# Side-chain replacements in a minibinder for a Massilia LytTR family protein

The target is a LytTR family DNA-binding domain-containing protein from Massilia, and the sequence used may represent a single domain.

Target sequence: RQLGAAQGATAAAPAPAPAPLQWIRAAQGQDTRLIAIDEVIYFQSNDKYTSIFLPDGESLIRTPLSKLKEQLDPQQFWQIHRGVIVAARHVAGTRTDFRGRLHVRLKGREEQLVVSRNYVDLFRQM

Starting design: SEEEREDLIDMIPFSINRINRIKKRIKYYKRQGTEEGRRKARFLEEELAILEEVLARRIRRLLA

Predicted starting complex, target first:
Amino acid sequence: RQLGAAQGATAAAPAPAPAPLQWIRAAQGQDTRLIAIDEVIYFQSNDKYTSIFLPDGESLIRTPLSKLKEQLDPQQFWQIHRGVIVAARHVAGTRTDFRGRLHVRLKGREEQLVVSRNYVDLFRQM
Amino acid sequence: SEEEREDLIDMIPFSINRINRIKKRIKYYKRQGTEEGRRKARFLEEELAILEEVLARRIRRLLA
């Protein structure tokens, strides 16, 4: 009989690389909001918390931006500041202000996101 | 460092604007006079406390 062989410890294939995050769970009191990653316009650091900016509002989660970054697809989410990661699909372009600082413009929104000097090379390669 | 200081300065207006928006939302929910409005306001007050501490910490680091 081969039942024991069929149930034996099969050497598992190496674990696949972690898939990028597709959902974020945000507590809202006793409730949980599920935020699809495709909804996110940008993330902003608040020490050990992260603010999530959405078309219909904002959420705050107990995950540091640095840890969240590890779970994001870097082709779809660009870090532009130590404290800011923006969804590439929501970037309308850039603008240089009167002091020479680079800012990201967002599709359909008025706020602009400053690019720290360490991250400007991302936009020079365009 | 100078770069770290610039990054902190960049984030101050953002913190202030976020806090002001939450304060407006808290007022809105409290004025509804309902139990659900009070519950939503209490949740936002918890988030406000977090964001105010973040702002205070950033200011302390700038002044250090």

The design is a 64-residue minibinder that lays two helices against the target. Helix 1 runs from the target's Arg117 and Asn118, past His81 and Gln44, to Glu58, making several salt bridges along the way. Helix 2 covers the target's Ala27 to Gly29, Leu60 and the stretch from Ser45 to Tyr49.

All complexes are computer models, so every binding outcome is a prediction rather than a measurement. Each trial makes one replacement in the current lead, the best design up to that point.

## Trial 1. Phe43His

Phe43His, in helix 2, has a neutral predicted effect. Phenylalanine lies across the target's Ala27, Gln28 and Gly29. Histidine rests against only Gln28 but hydrogen bonds to the Gly29 backbone, which may offset the lost coverage. The starting design remains the current lead.

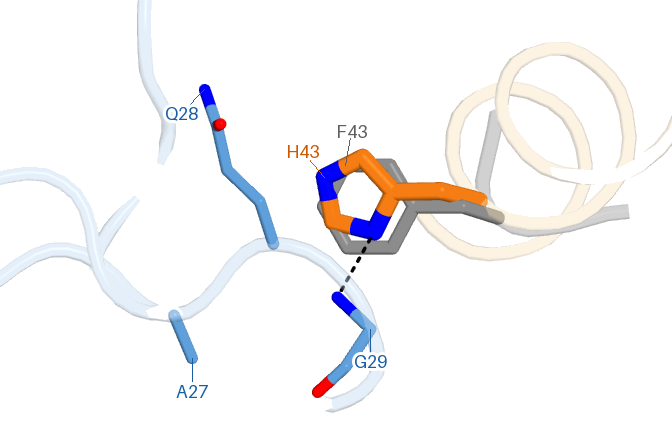
Phe43His near the target's Ala27, Gln28 and Gly29, with the old side chain gray, the new one orange and target residues blue. Each close-up shows one of several predicted models, with close polar atoms joined by dashes; the discussion ignores those that don't recur across predictions.

## Trial 2. Val54Leu

The predicted effect of Val54Leu, in helix 2, is negative. Leucine keeps valine's contacts with the target's Asn46 and Asp47 and adds Tyr49. However, the binder's Glu6, Glu47 and Leu51 lose their packing against the target's Arg101, Leu60 and Asn46, respectively. The longer side chain may disturb how the binder sits, and valine stays.

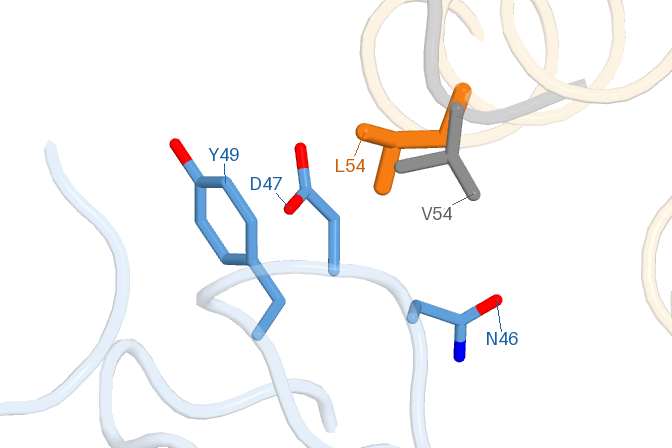
Val54Leu with the target's Asn46, Asp47 and Tyr49.

## Trial 3. Leu51Tyr

For Leu51Tyr, in helix 2, the predicted effect is positive. Tyrosine preserves leucine's contacts with the target's Asn46 and Leu60 and adds a hydrogen bond to the target's Ser51. A side chain with a polar tip probably suits this partly polar surface better than plain hydrocarbon. This variant becomes the current lead.

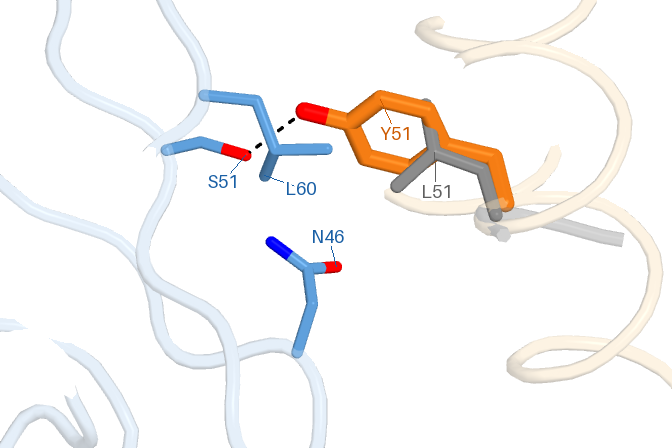
Leu51Tyr beside the target's Asn46, Ser51 and Leu60.

## Trial 4. Phe14Leu

Phe14Leu, in helix 1, makes essentially no predicted difference. In the current lead, phenylalanine touches the target's Gln44 and Leu113, whereas leucine reaches only Gln44. Neither the aromatic ring nor its Leu113 contact seems essential. The replacement is not adopted.

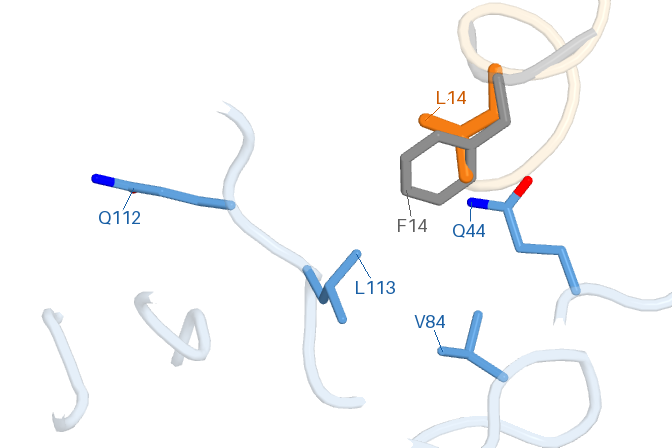
Phe14Leu among the target's Gln44, Val84, Gln112 and Leu113.

## Trial 5. Phe14Met

Phe14Met has a positive predicted effect. Methionine keeps the contact with the target's Gln44 and exchanges Leu113 for Val84, while the binder's Met11 loses touch with the target's Gln44 and Gly83. A flexible, unbranched nonpolar chain may fit against Val84 in a way that phenylalanine and leucine do not. Met14 joins Tyr51 in the current lead.

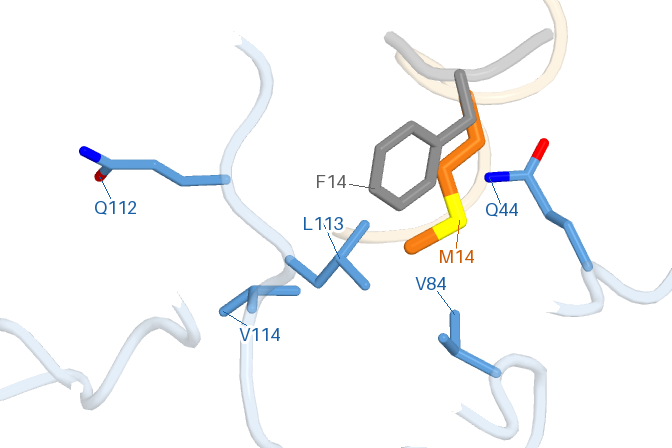
Phe14Met amid the target's Gln44, Val84, Gln112, Leu113 and Val114.

## Trial 6. Arg18Leu

With Arg18Leu, in helix 1, the predicted effect is positive. Arginine touches the target's Phe53 and forms a salt bridge with Glu58, and leucine retains only Phe53. Elsewhere, the binder's Arg21 also meets Phe53, Met11 regains the target's Gly83, and Met14 gains a backbone hydrogen bond to the target's Gln44, although Tyr51 loses its hydrogen bond.

A compact nonpolar neighbor for Phe53 may be worth more than the salt bridge, since the binder's Arg21 already pairs with Glu58. Leu18 is carried forward.

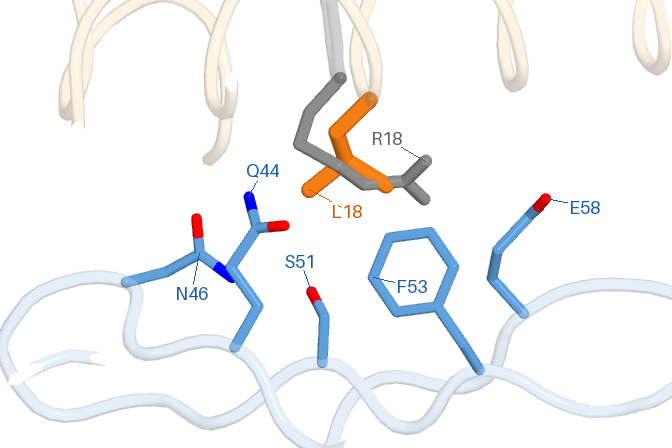
Arg18Leu with the target's Gln44, Asn46, Ser51, Phe53 and Glu58.

## Trial 7. Phe43His

Repeated in the current lead, Phe43His is again neutral in its predicted effect. As before, histidine trades packing against the target's Ala27 and Gly29 for a hydrogen bond to the Gly29 backbone, and keeps Gln28. The intervening replacements do not appear to alter this site's preferences, and phenylalanine stays.

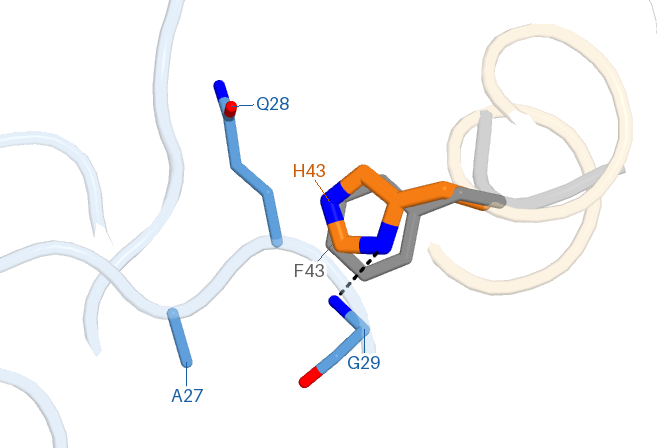
Phe43His against the target's Ala27, Gln28 and Gly29.

## Trial 8. Arg60Ala

No appreciable effect is predicted for Arg60Ala, in helix 2. Neither side chain makes a lasting contact with the target, which probably explains the tolerance. Farther away, the binder's Arg25 gains a hydrogen bond to the target's Asp56 backbone, and Glu6 stops resting against the target's Arg117. The current lead stands.

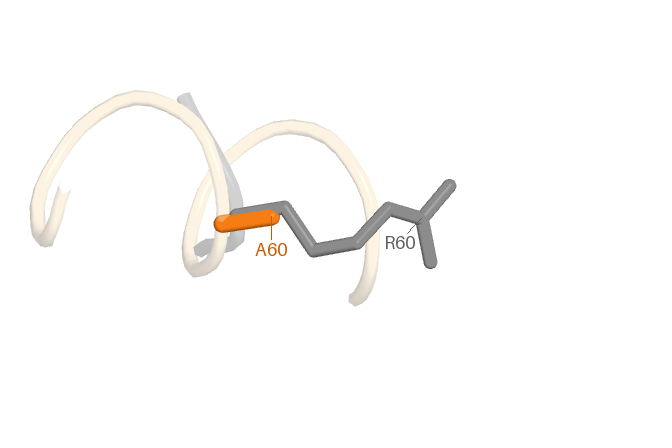
Arg60Ala, with no target residue near enough to be drawn.

## Trial 9. Glu47Asp

The predicted effect of Glu47Asp, in helix 2, is negligible. The shorter acid still touches the target's Leu60, so length seems to matter little. The binder's Tyr51 recovers its hydrogen bond to the target's Ser51 and Arg25 meets the target's Gly57, while Arg21 leaves the target's Phe53. Glutamate is retained.

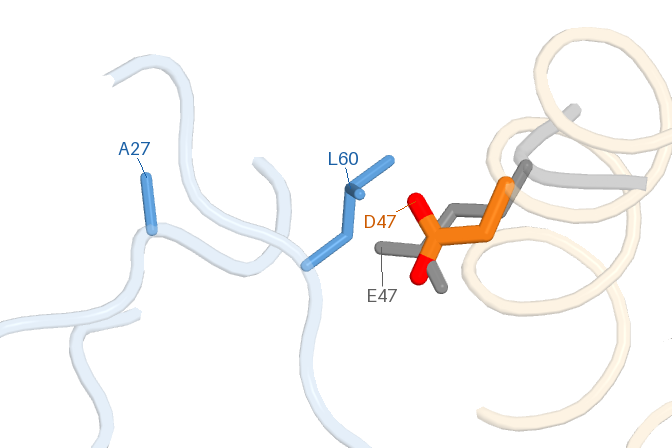
Glu47Asp near the target's Ala27 and Leu60.

## Trial 10. Asp10Pro

Asp10Pro, in helix 1, has a negative predicted effect. Aspartate hydrogen bonds to the target's His81, forms a salt bridge with Arg101 and touches Val114. Proline keeps only Val114. The binder's Glu6 also loses its bridge to Arg101, and Asp7 swaps packing against His81 for a backbone hydrogen bond.

Lost charge pairing is a likely cause, though proline, which lacks an amide hydrogen, may also strain the helix. Aspartate stays.

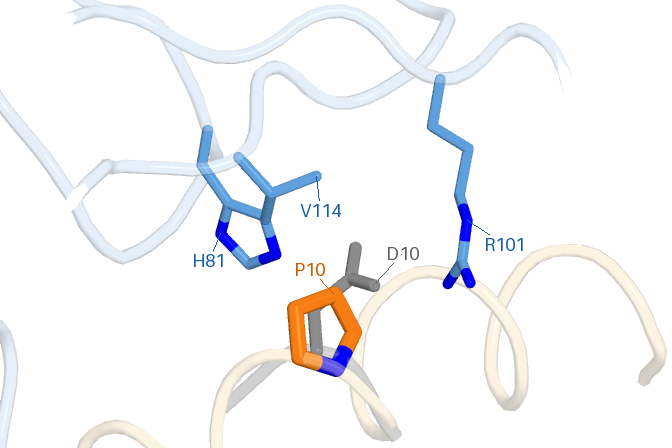
Asp10Pro with the target's His81, Arg101 and Val114.

## Trial 11. Met14Ser

For Met14Ser, the predicted effect is strongly negative. Serine hydrogen bonds to the target's Gln44 but loses methionine's packing against both Gln44 and Val84. The binder's Met11 picks up those two residues, apparently without making up the loss. A small polar side chain probably leaves this site underfilled, and methionine is kept.

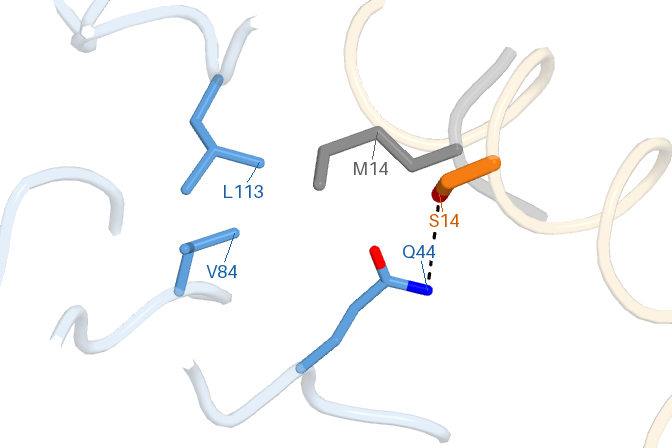
Met14Ser beside the target's Gln44, Val84 and Leu113.

## Trial 12. Glu6Asp

Glu6Asp, in helix 1, comes out neutral in the prediction. Glutamate forms salt bridges with the target's Arg101 and Arg117, while aspartate only grazes Arg117. These bridges may contribute little, perhaps because the binder's Asp10 also pairs with Arg101. The current lead is unchanged.

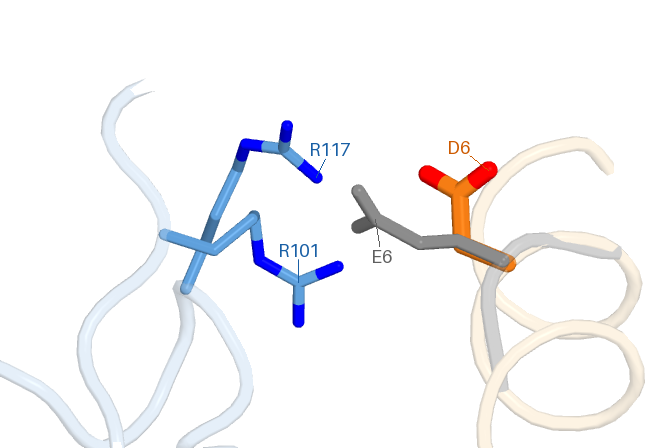
Glu6Asp near the target's Arg101 and Arg117.

## Trial 13. Asp7Pro

A large negative effect is predicted for Asp7Pro, in helix 1. Aspartate lies against the target's His81 and forms a salt bridge with Arg82, whereas proline merely touches Arg82. The binder's Glu3 also loses its hydrogen bond to the target's Asn118, and Glu6 its bridge to the target's Arg101.

New contacts elsewhere, including one between the binder's Met14 and the target's His81, do not compensate. Both the missing charge and a distorted helix could contribute. Asp7 is retained.

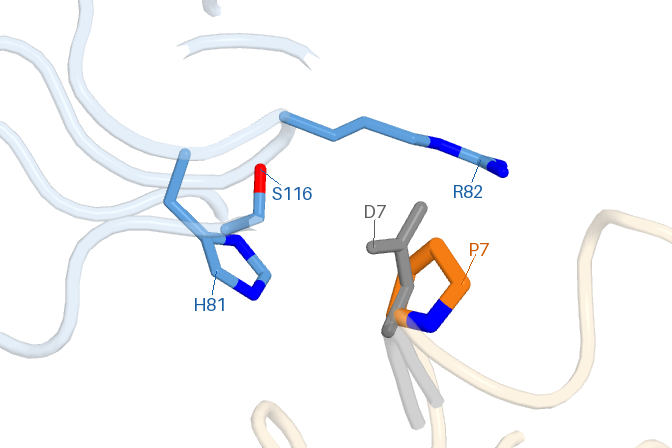
Asp7Pro with the target's His81, Arg82 and Ser116.

## Trial 14. Phe43Asn

The predicted effect of Phe43Asn is neutral. Asparagine keeps the target's Gln28 but not Ala27 or Gly29, and the binder's Arg39 gains a salt bridge to the target's Asp31. Together with histidine, this suggests that phenylalanine's broader coverage is dispensable. The replacement is not carried forward.

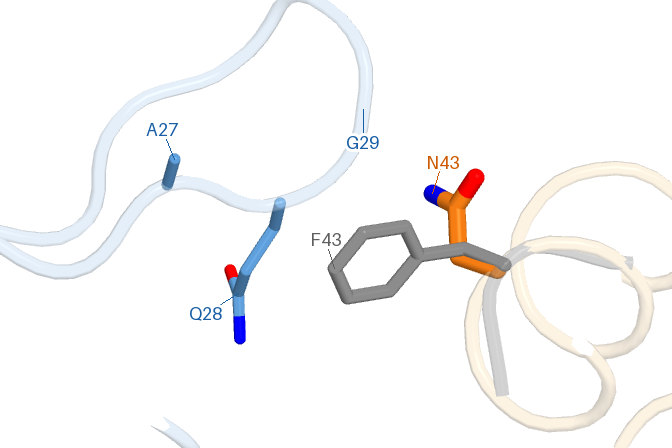
Phe43Asn beside the target's Ala27, Gln28 and Gly29.

## Trial 15. Met14Asn

Met14Asn has a strongly negative predicted effect. Asparagine touches and hydrogen bonds to the target's Gln44 but does not reach Val84. Leucine also misses Val84 yet matches phenylalanine, so the steep decline with asparagine and serine probably reflects lost nonpolar bulk as well as that one contact. Methionine stays.

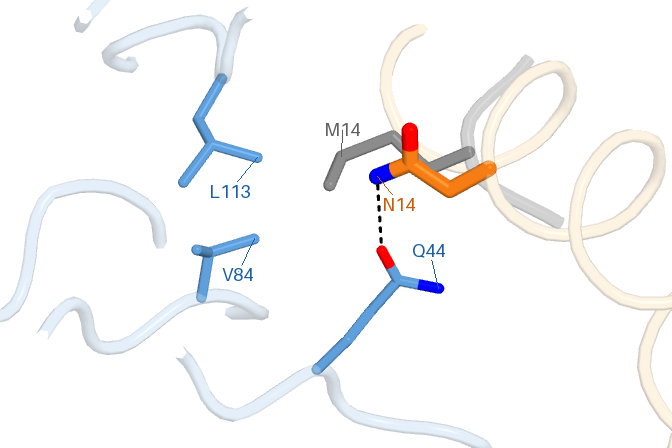
Met14Asn among the target's Gln44, Val84 and Leu113.

## Trial 16. Arg57Lys

Arg57Lys, in helix 2, has little if any predicted effect. Lysine preserves the salt bridge to the target's Asp47, although the binder's Val54 no longer touches that residue. Either positively charged side chain seems adequate, and the current lead keeps arginine.

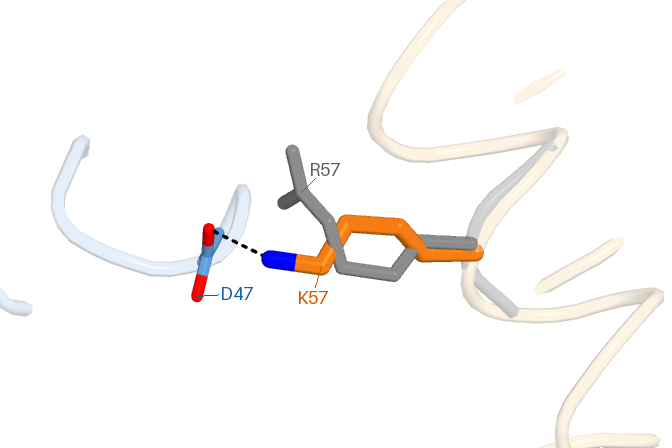
Arg57Lys with the target's Asp47.

## Trial 17. Tyr51Gln

For Tyr51Gln, the predicted effect is neutral. Glutamine keeps the target's Asn46, gives up Leu60 and forms the hydrogen bond to the target's Ser51 that tyrosine lacks in the current lead. Several other contacts shift, including a new salt bridge from the binder's Arg39 to the target's Asp31. A long side chain with a polar tip may matter more than a ring. Tyrosine remains.

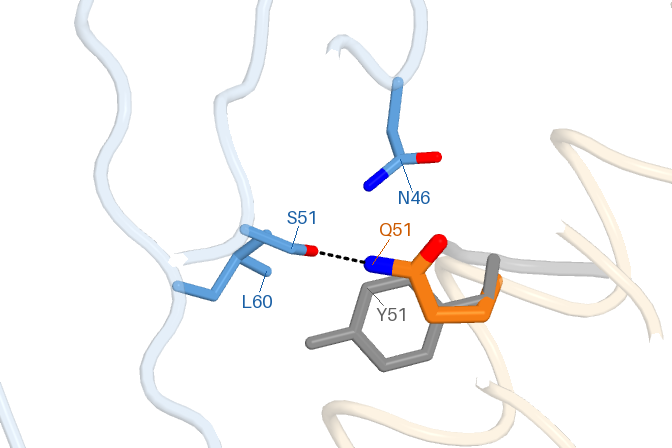
Tyr51Gln near the target's Asn46, Ser51 and Leu60.

## Trial 18. Phe43Met

Phe43Met is predicted to have no notable effect. Methionine gives up the target's Ala27 and Gly29 and rests against Gln28, the one residue that every side chain tried here touches. The site appears permissive, and phenylalanine is kept.

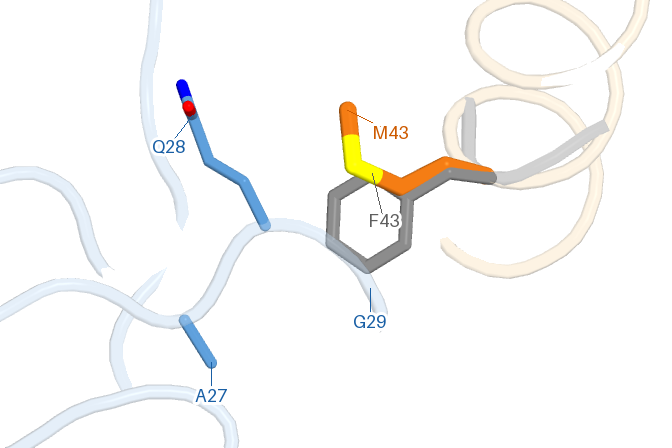
Phe43Met with the target's Ala27, Gln28 and Gly29.

## The final design

The best design overall comes from trial 6 and combines Leu51Tyr, Phe14Met and Arg18Leu. Its predicted binding is far better than that of the starting design, and its interface is modeled with confidence.

Final sequence: SEEEREDLIDMIPMSINLINRIKKRIKYYKRQGTEEGRRKARFLEEELAIYEEVLARRIRRLLA

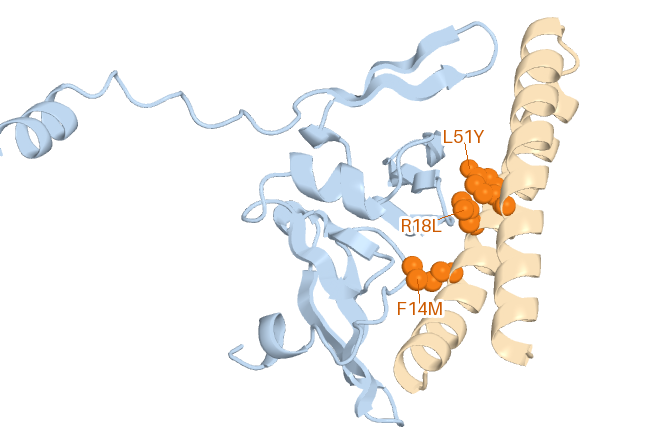
The whole final complex, with the target pale blue, the binder pale orange and the side chains that differ from the start shown as orange spheres.

## What this target wants from a binder

On helix 1, the predictions favor nonpolar side chains at binder positions 14 and 18. Methionine is the best tested at 14, against the target's Gln44 and Val84, and leucine outperforms arginine at 18, beside the target's Phe53. They also favor keeping the binder's Asp7 and Asp10, which face the target's His81, Arg82 and Arg101. Only proline is tested at those two positions, so the need for charge is not separated from the need for an intact helix.

On helix 2, the predictions favor tyrosine or glutamine at position 51, near the target's Asn46 and Ser51, and compact valine at 54. Arginine and lysine serve equally at 57, opposite the target's Asp47. Binder positions 6, 43, 47 and 60 tolerate the replacements tried.

The models argue against small polar residues at 14, proline at 7 or 10, and leucine at 54. They also caution against judging a side chain by added contacts alone: leucine at 54 gains a partner and lowers predicted binding, while leucine at 18 gives up a salt bridge and raises it.